# Tuning an antibody against a bacterial HTH-like domain

The target is a bacterial HTH-like domain-containing protein. The site of interest combines helical surface with nearby loops, including the C-terminal tail.

Target sequence: MICSKTFLGQKLKIMYENAQYNEKVLMIHVFGIKYADIIKENGYTANDIIQASGLKTTYVTELNKGMNISKYAIIKQEKDIF

The binder is an antibody Fv, with its heavy chain (HC) and light chain (LC) each numbered sequentially.

Starting sequences: VH: EVQLVQSGAEVKKPGESLRISCKGSGYTFTRYWIEWVRQMPGKGLEWMGDIYPYYSVTNYSPSFQGHVTISADKSISTAYLQWSSLKASDTAMYYCARGDPFNLNLFGYWGQGTLVTVSS VL: DIVMTQTPLSLPVTPGEPASISCKSSQSLSYGDGIFQLLTWYLQKPGQSPQLLIYWASNRASGVPDRFSGSGSGTDFTLKISRVEAEDVGVYYCQNIKTFLVTFGQGTKLEIK

In silico complex, binder last:
Amino acid sequence: MICSKTFLGQKLKIMYENAQYNEKVLMIHVFGIKYADIIKENGYTANDIIQASGLKTTYVTELNKGMNISKYAIIKQEKDIF
Amino acid sequence: EVQLVQSGAEVKKPGESLRISCKGSGYTFTRYWIEWVRQMPGKGLEWMGDIYPYYSVTNYSPSFQGHVTISADKSISTAYLQWSSLKASDTAMYYCARGDPFNLNLFGYWGQGTLVTVSS
Amino acid sequence: DIVMTQTPLSLPVTPGEPASISCKSSQSLSYGDGIFQLLTWYLQKPGQSPQLLIYWASNRASGVPDRFSGSGSGTDFTLKISRVEAEDVGVYYCQNIKTFLVTFGQGTKLEIK
């Protein structure tokens, strides 16, 4: 499935903003774990996605961490709409 | 390239059992939902249920709960749709589709369909 | 369950003319304060499997010609074809993707007059 940078960025922003205060950065990591493969398949970088999200550019590092964790971990799977 | 290849057409009698298959290739099979969709002759699309093969987690449409069983064999990248006792009303085309890996329910890739005919 | 209602069910069209298909949902398909509209369109050409056409109400899938466009929000959605070609014949289905319980519209059969 081809995904736009805009979709991925907006999804990241929504996940970040909906997270509890003490879990906002953790949700960037969760996003990175979930979407690492599709980001790479589309040739995007973490910077591309952070820019599309409108979140602070300092969060590029946190998204990269989540994407690297995806090599070793998957998110607990429930059938979740978004 | 992503492909979903389904087992061949079936002709059965009421009361017989049946298992049809959907083999996925060109992607990491266990990281995507496999969706099953029925299309009765001349009718529209009806979602039956799905499976996430990594955990063997299934969901069923209420209309099909208890009538069919959805399963998967990860070692051969294959999902199954199974009836223990077919009815004439099960005559239909059955499609598998690959669901979005993030539970978005976007059916981006479809199998070719398996025609099941149940008649006395 | 979210009920998806399509109109018309049959749509005869002269080649080169526009076509429009309506899909209404029994509940809002908006997500993220309206940023996403969780509605998908499929085309099933005669004798073929369905194929993804439009996702999130307005985004064309890869390889879909720009004569196809989707619009709408909340409960009201429209698929438009600016100039119908012979290859566009088939049945168009809308799909709710907001809930895990997937539901389709009844289908709109597009055919050449």

Every structure and binding outcome here is predicted by computation, not measured. Each design is built from and compared with the best one so far, called the reference. The starting antibody has no reliably modelled position on the target.

## Around the antibody's binding loops

HC D50L + LC Y31F + LC Y55K is flagged for a predicted affinity loss. The swaps remove an acid from CDR-H2, take a hydroxyl off CDR-L1 and replace a framework ring with a positive charge. Neither antibody is placed with confidence, so contacts cannot explain the result.

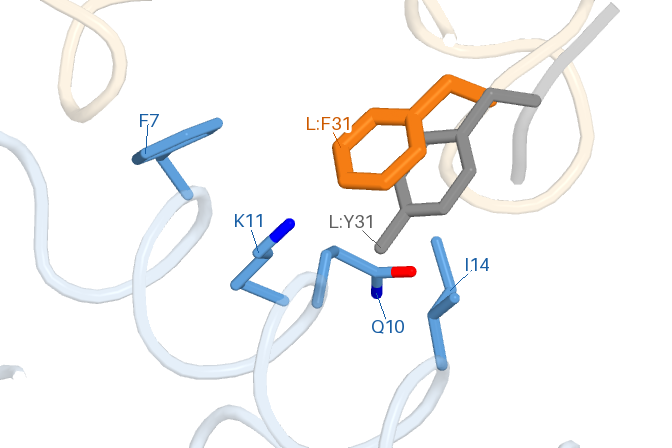
LC Y31F is shown near target Phe7, Gln10, Lys11 and Ile14, with the old binder overlaid on the new pose, the old side chain gray, the new one orange and target residues blue. In every panel, a dashed line is a polar contact in that particular model; the text goes by what most predictions agree on, which may be fewer bonds.

With HC N103T + LC Y55W + LC T99Y introduced, predicted affinity falls. CDR-H3 trades an amide for a branched alcohol, and the LC gains aromatic bulk at two positions. No dependable pose emerges.

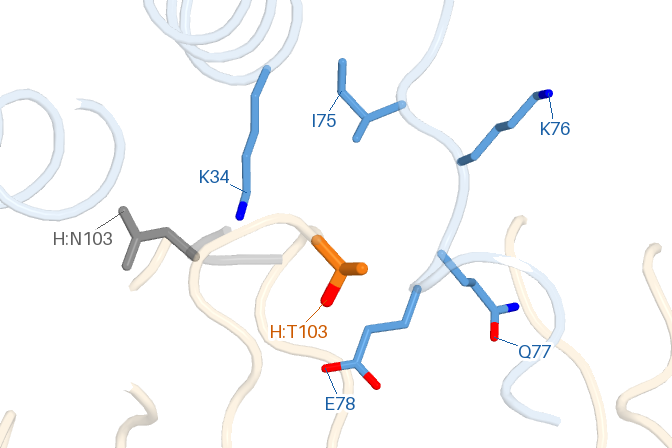
HC N103T is shown with target Lys34 and Ile75 through Glu78, the old binder overlaid on the new pose.

For HC E35R + HC F102L + LC Y31N, the computed binding verdict is unfavorable. A charge reverses in CDR-H1, while CDR-H3 and CDR-L1 each lose a ring. The placement stays uncertain, leaving the cause open.

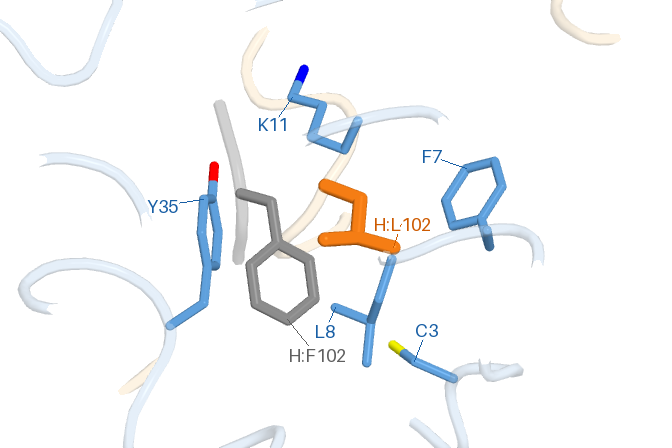
HC F102L is shown among target Cys3, Phe7, Leu8, Lys11 and Tyr35, the old binder overlaid on the new pose.

The model predicts impaired binding for HC Y55F + LC Y55F. Both tyrosines keep their rings and lose only their hydroxyls, but without a reliable pose there is no telling whether hydrogen bonds are lost.

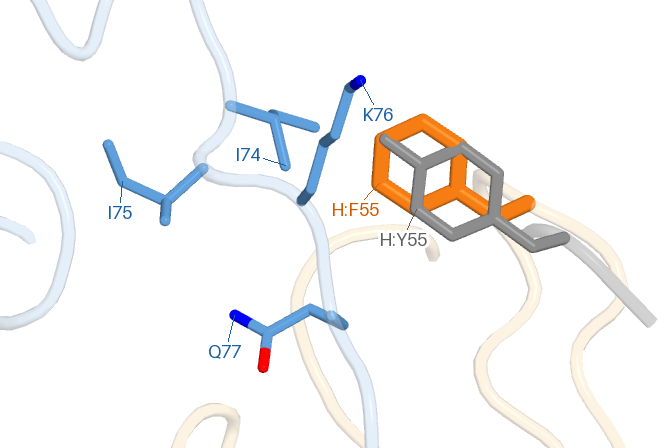
HC Y55F appears beside target Ile74 through Gln77.

HC Y32F + LC Y31N + LC L38A draws a flag for lower predicted affinity. CDR-H1 loses a hydroxyl and two CDR-L1 side chains shrink. That may leave less surface for packing, though there are no trustworthy contacts to confirm it.

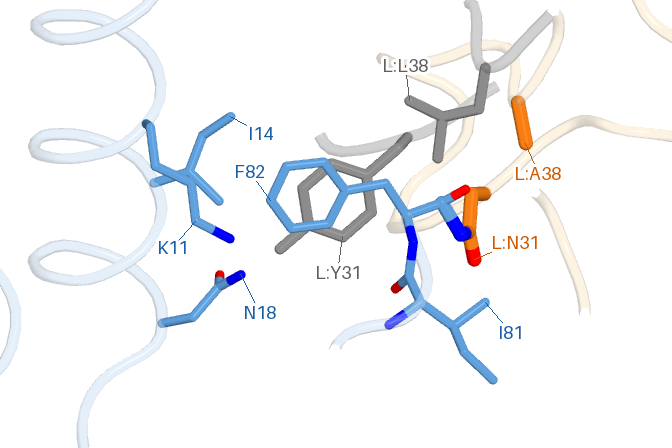
LC Y31N + LC L38A appears with target Lys11, Ile14, Asn18, Ile81 and Phe82.

With HC Y55D + HC N59R + LC Y31I in place, modelled affinity drops. CDR-H2 gains two opposite charges, and a branched hydrocarbon replaces the CDR-L1 tyrosine. The binding geometry remains unresolved.

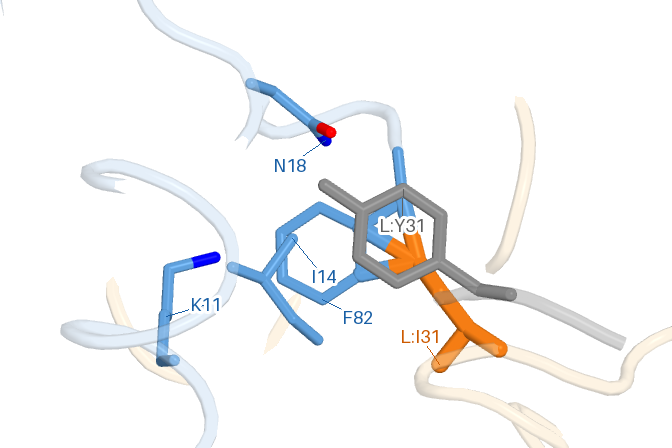
LC Y31I is drawn near target Lys11, Ile14, Asn18 and Phe82.

Looking at HC W33E + HC F102W + HC L104V, the predicted verdict is unfavorable. An acid replaces a broad ring in CDR-H1, while one CDR-H3 side chain grows and another shrinks. The pose is again uncertain, and the starting antibody is still the reference.

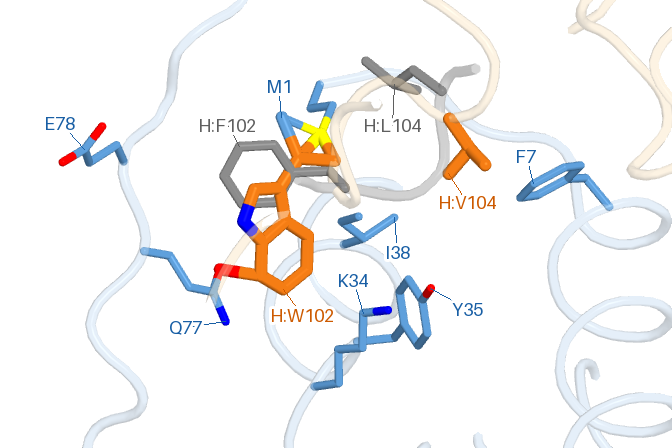
HC F102W + HC L104V is shown near target Phe7, Lys34, Tyr35 and Ile38, the old binder overlaid on the new pose.

## The target's tail and helical face

For HC V57R + LC K98R, the model predicts improved binding, and the antibody now takes a well-defined position. In CDR-H2, HC Arg57 forms a salt bridge with target Glu78, which a short, uncharged valine cannot do. In CDR-L3, LC Arg98 only grazes target Asp80. The bridge is a plausible explanation, but neither swap is tested alone. Both carry forward in the new reference.

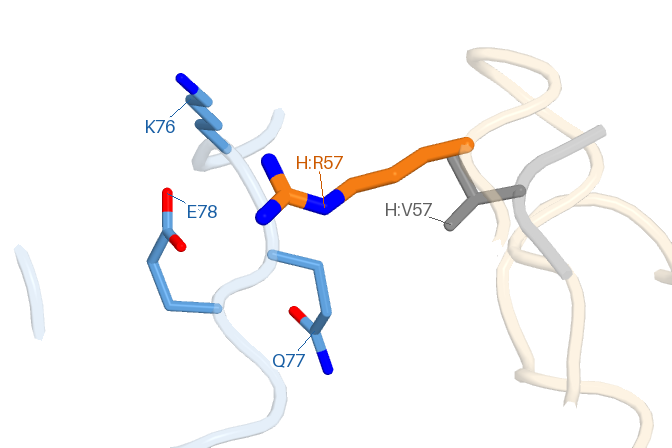
HC V57R appears beside target Lys76, Gln77 and Glu78.

HC D50S + LC F36L is flagged for a large predicted affinity loss. In the reference, HC Asp50 makes a salt bridge with target Lys79, and LC Phe36 in CDR-L1 rests against target Phe7, Gln10, Ile14 and Phe82. With both the charge and the flat ring removed, the pose becomes uncertain. Either swap could be responsible.

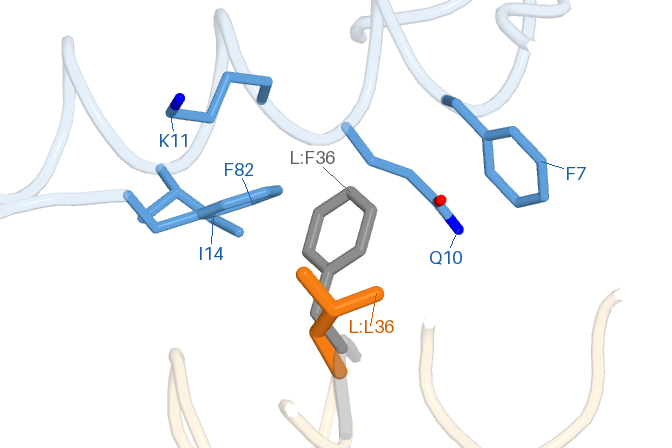
LC F36L is overlaid on the reference pose near target Phe7, Gln10, Ile14 and Phe82.

With HC D50F + HC Y55N + LC R98Q introduced, predicted affinity falls steeply. Target Lys79 loses its partner HC Asp50, the HC Tyr55 ring that lies against target Ile74 and Lys76 is gone, and so is the positive charge near target Asp80. The design has no reliable placement, perhaps because it matches the charged tail less well.

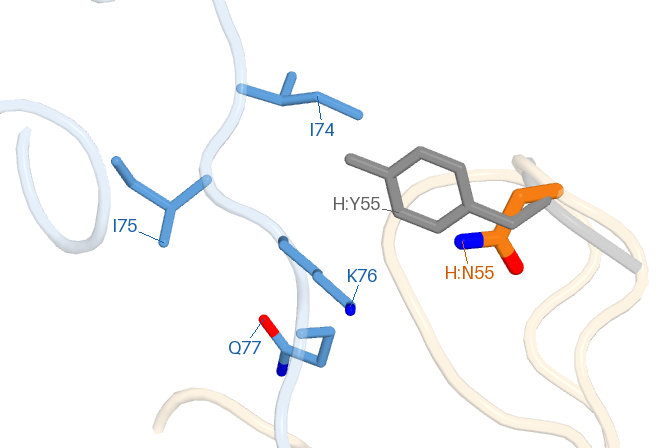
HC Y55N is overlaid on the reference pose beside target Ile74 through Gln77.

For HC R57Y + HC L104G + LC Y31H, the computed verdict is strongly unfavorable. Tyrosine cannot keep the salt bridge to target Glu78, and glycine has no side chain to replace HC Leu104 against target Lys79. Histidine offers a smaller, more polar ring where LC Tyr31 covers target Lys11, Ile14 and Phe82. The defined pose is lost.

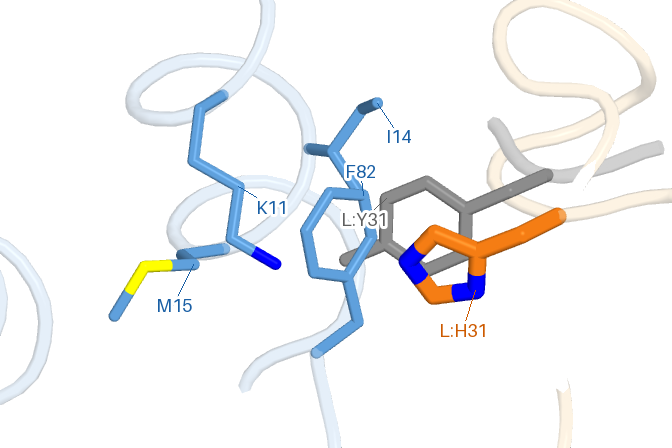
LC Y31H is drawn with target Lys11, Ile14, Met15 and Phe82.

The model predicts severely impaired binding for HC R31K + HC N103V + LC F36I. In the reference, HC Arg31 pairs with target Asp37, while HC Asn103 and LC Phe36 both touch target Phe82. Lysine keeps the charge and isoleucine stays hydrophobic, yet the placement turns uncertain, suggesting that shape matters as well as chemical class.

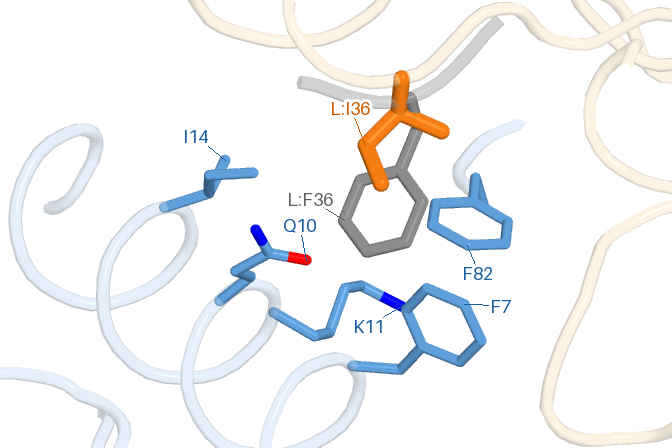
LC F36I is overlaid on the reference pose near target Phe7, Gln10, Ile14 and Phe82.

## CDR-H3 and its neighbors

HC P101Y + HC L106Y + LC W56L is flagged for a predicted affinity loss. In the reference, HC Pro101 meets target Ile38, LC Trp56 in CDR-L2 meets target Phe7 and Phe82, and HC Leu106 has no consistent target contact. The new design cannot be placed confidently. Losing proline may loosen the loop, and leucine offers less surface than tryptophan.

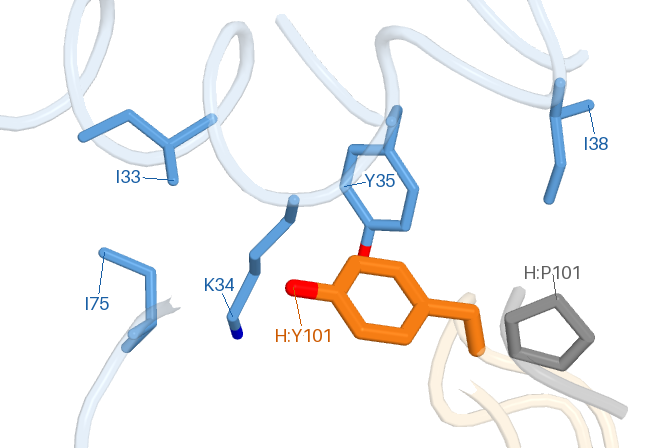
HC P101Y appears among target Ile33, Lys34, Tyr35, Ile38 and Ile75.

With HC F102W + HC L104M + LC F100M in place, modelled affinity drops sharply. In the reference, HC Phe102 nestles among target Cys3, Phe7, Leu8, Lys11, Tyr35 and Phe82, where tryptophan may be too bulky. Flexible methionines replace HC Leu104, against target Lys79, and LC Phe100, against target Lys79 and Asp80. No dependable pose remains.

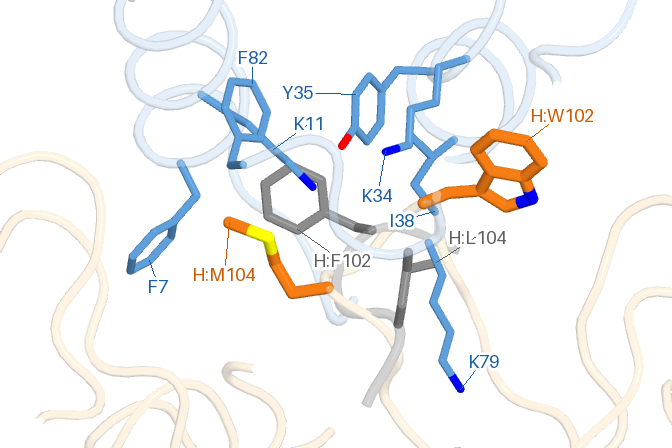
HC F102W + HC L104M is drawn with target Phe7, Lys11, Tyr35, Lys79 and Phe82.

Looking at HC P101M + LC L38E + LC F100D, the predicted verdict is strongly unfavorable. The proline against target Ile38 is removed again. One acid replaces the leucine touching target Phe82, and another replaces the ring beside target Lys79 and Asp80. Burying a charge or bringing two acids together could be costly, though the new pose is too uncertain to tell.

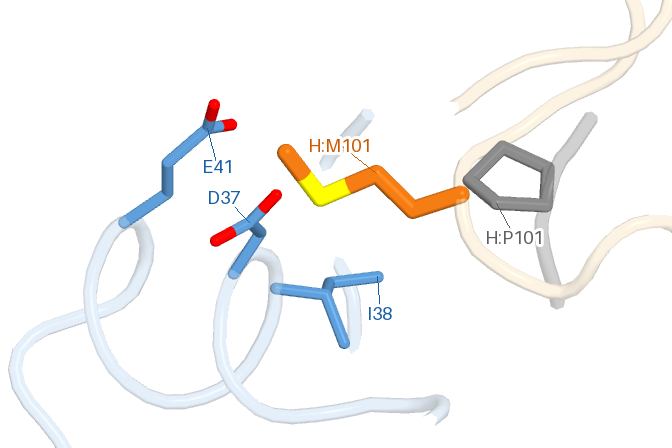
HC P101M appears near target Asp37, Ile38 and Glu41.

HC N103W + HC N105W + LC F36I draws a flag for much lower predicted affinity. Large rings replace two compact amides: HC Asn103, which touches target Phe82, and HC Asn105, which hydrogen-bonds to target Lys79. The LC Phe36 ring also leaves the helical face. Crowding or lost contacts may explain why the placement becomes unreliable.

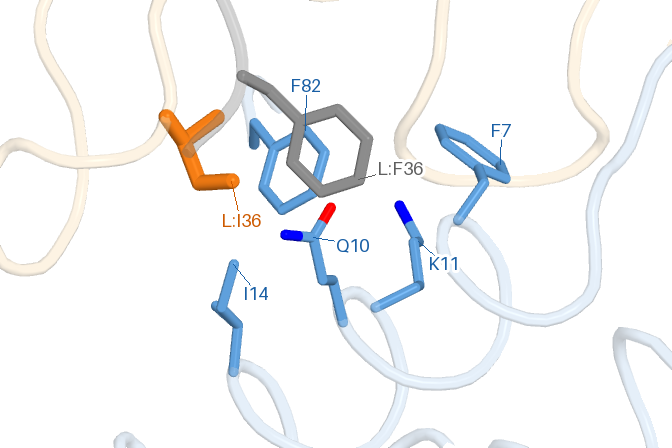
LC F36I is drawn with target Phe7, Gln10, Lys11, Ile14 and Phe82.

## Around target Lys79

For HC N59L + LC F100R + LC V102E, the model predicts greatly improved binding. In CDR-L3, LC Val102 has no lasting target contact, whereas glutamate there lies against target Lys79 and forms a salt bridge with it. LC Arg100 contacts target Lys79 and Ile81, where phenylalanine meets Lys79 and Asp80. HC Asn59 only brushes target Lys79, and its leucine replacement makes no consistent contact.

Other contacts shift too. HC Pro101 gains a backbone hydrogen bond to target Lys34 and contact with target Gln77. HC Phe102 trades target Cys3 and Phe7 for Lys34, and HC Tyr55 leaves target Ile74. Better charge matching with the tail is a reasonable inference, though no single swap can take the credit. All three enter the reference.

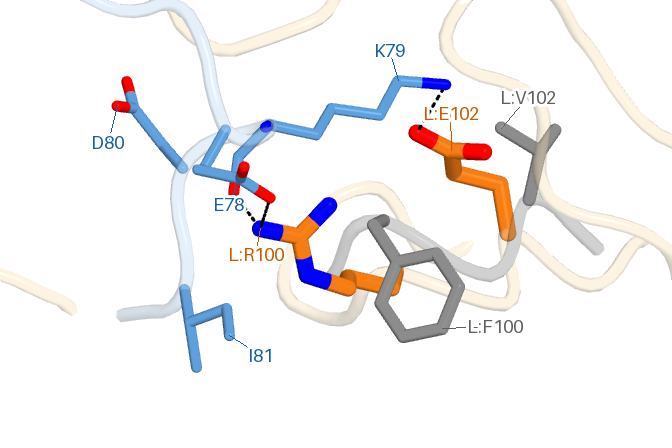
LC F100R + LC V102E appears beside target Glu78, Lys79, Asp80 and Ile81.

With HC D50S + LC I35Y + LC A57G introduced, predicted affinity rises. HC Ser50 hydrogen-bonds to target Lys79 in place of the aspartate's salt bridge. In CDR-L1, LC Tyr35 keeps the isoleucine's contact with target Gln10 but not Ile14. LC position 57, in CDR-L2, has no stable contact before or after. Elsewhere, HC Trp33 reaches target Glu78, HC Leu59 reaches target Lys79, and HC Tyr55 hydrogen-bonds to the backbone of target Gln77.

HC D50S also appears in a much poorer design, alongside LC F36L. Perhaps LC Glu102 now makes the aspartate dispensable, or perhaps the accompanying swaps account for the difference. All three swaps are kept.

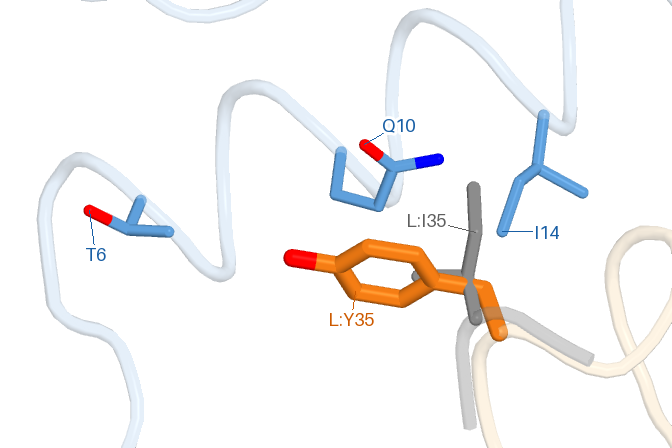
LC I35Y is drawn near target Thr6, Gln10 and Ile14.

## The interface as a whole

This last design is the best overall, with a confident modelled interface and far better predicted binding than the start. It carries HC D50S + V57R + N59L and LC I35Y + A57G + K98R + F100R + V102E.

Final sequences: VH: EVQLVQSGAEVKKPGESLRISCKGSGYTFTRYWIEWVRQMPGKGLEWMGSIYPYYSRTLYSPSFQGHVTISADKSISTAYLQWSSLKASDTAMYYCARGDPFNLNLFGYWGQGTLVTVSS VL: DIVMTQTPLSLPVTPGEPASISCKSSQSLSYGDGYFQLLTWYLQKPGQSPQLLIYWGSNRASGVPDRFSGSGSGTDFTLKISRVEAEDVGVYYCQNIRTRLETFGQGTKLEIK

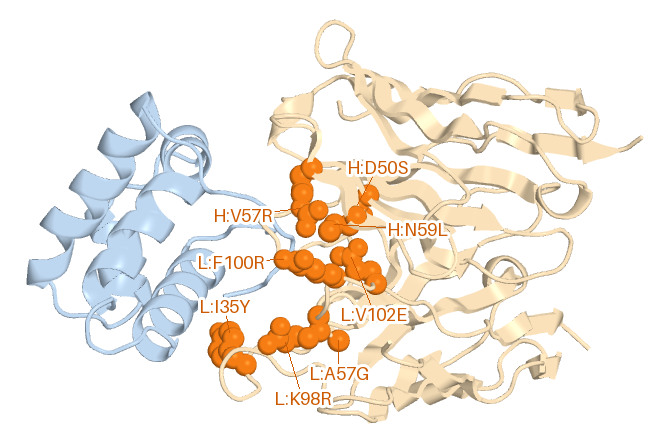
The whole final complex shows the target in pale blue, the binder in pale orange and side chains that differ from the start as orange spheres.

At the target's tail, the predictions favor complementary charges. Target Lys79 takes salt bridges from HC Glu35 and LC Glu102, a hydrogen bond from HC Ser50, and another to its backbone from HC Asn105. The neighboring acids suit arginine: HC Arg57 and LC Arg100 pair with target Glu78, and the latter also with target Asp80. The rings of HC Trp33, Tyr52, Tyr54 and Tyr55 line the target stretch from Ile74 to Lys79.

On the helices, the predictions favor aromatic and hydrophobic side chains. HC Pro101 and Phe102 make backbone hydrogen bonds to target Lys34 and Tyr35, with the phenylalanine also against target Ile38 and HC Arg31 pairing with target Asp37. LC Tyr31, Tyr35, Phe36 and Trp56, together with HC Leu104, cover target Phe7, Gln10, Lys11 and Ile14.

Because the swaps come in groups, what to avoid is less certain. Still, every design that replaces LC Tyr31, LC Phe36, LC Tyr55 or any of HC Pro101 through Asn105 fares worse, even when the replacement is chemically similar. The predictions favor preserving those shapes while matching the charges of the tail.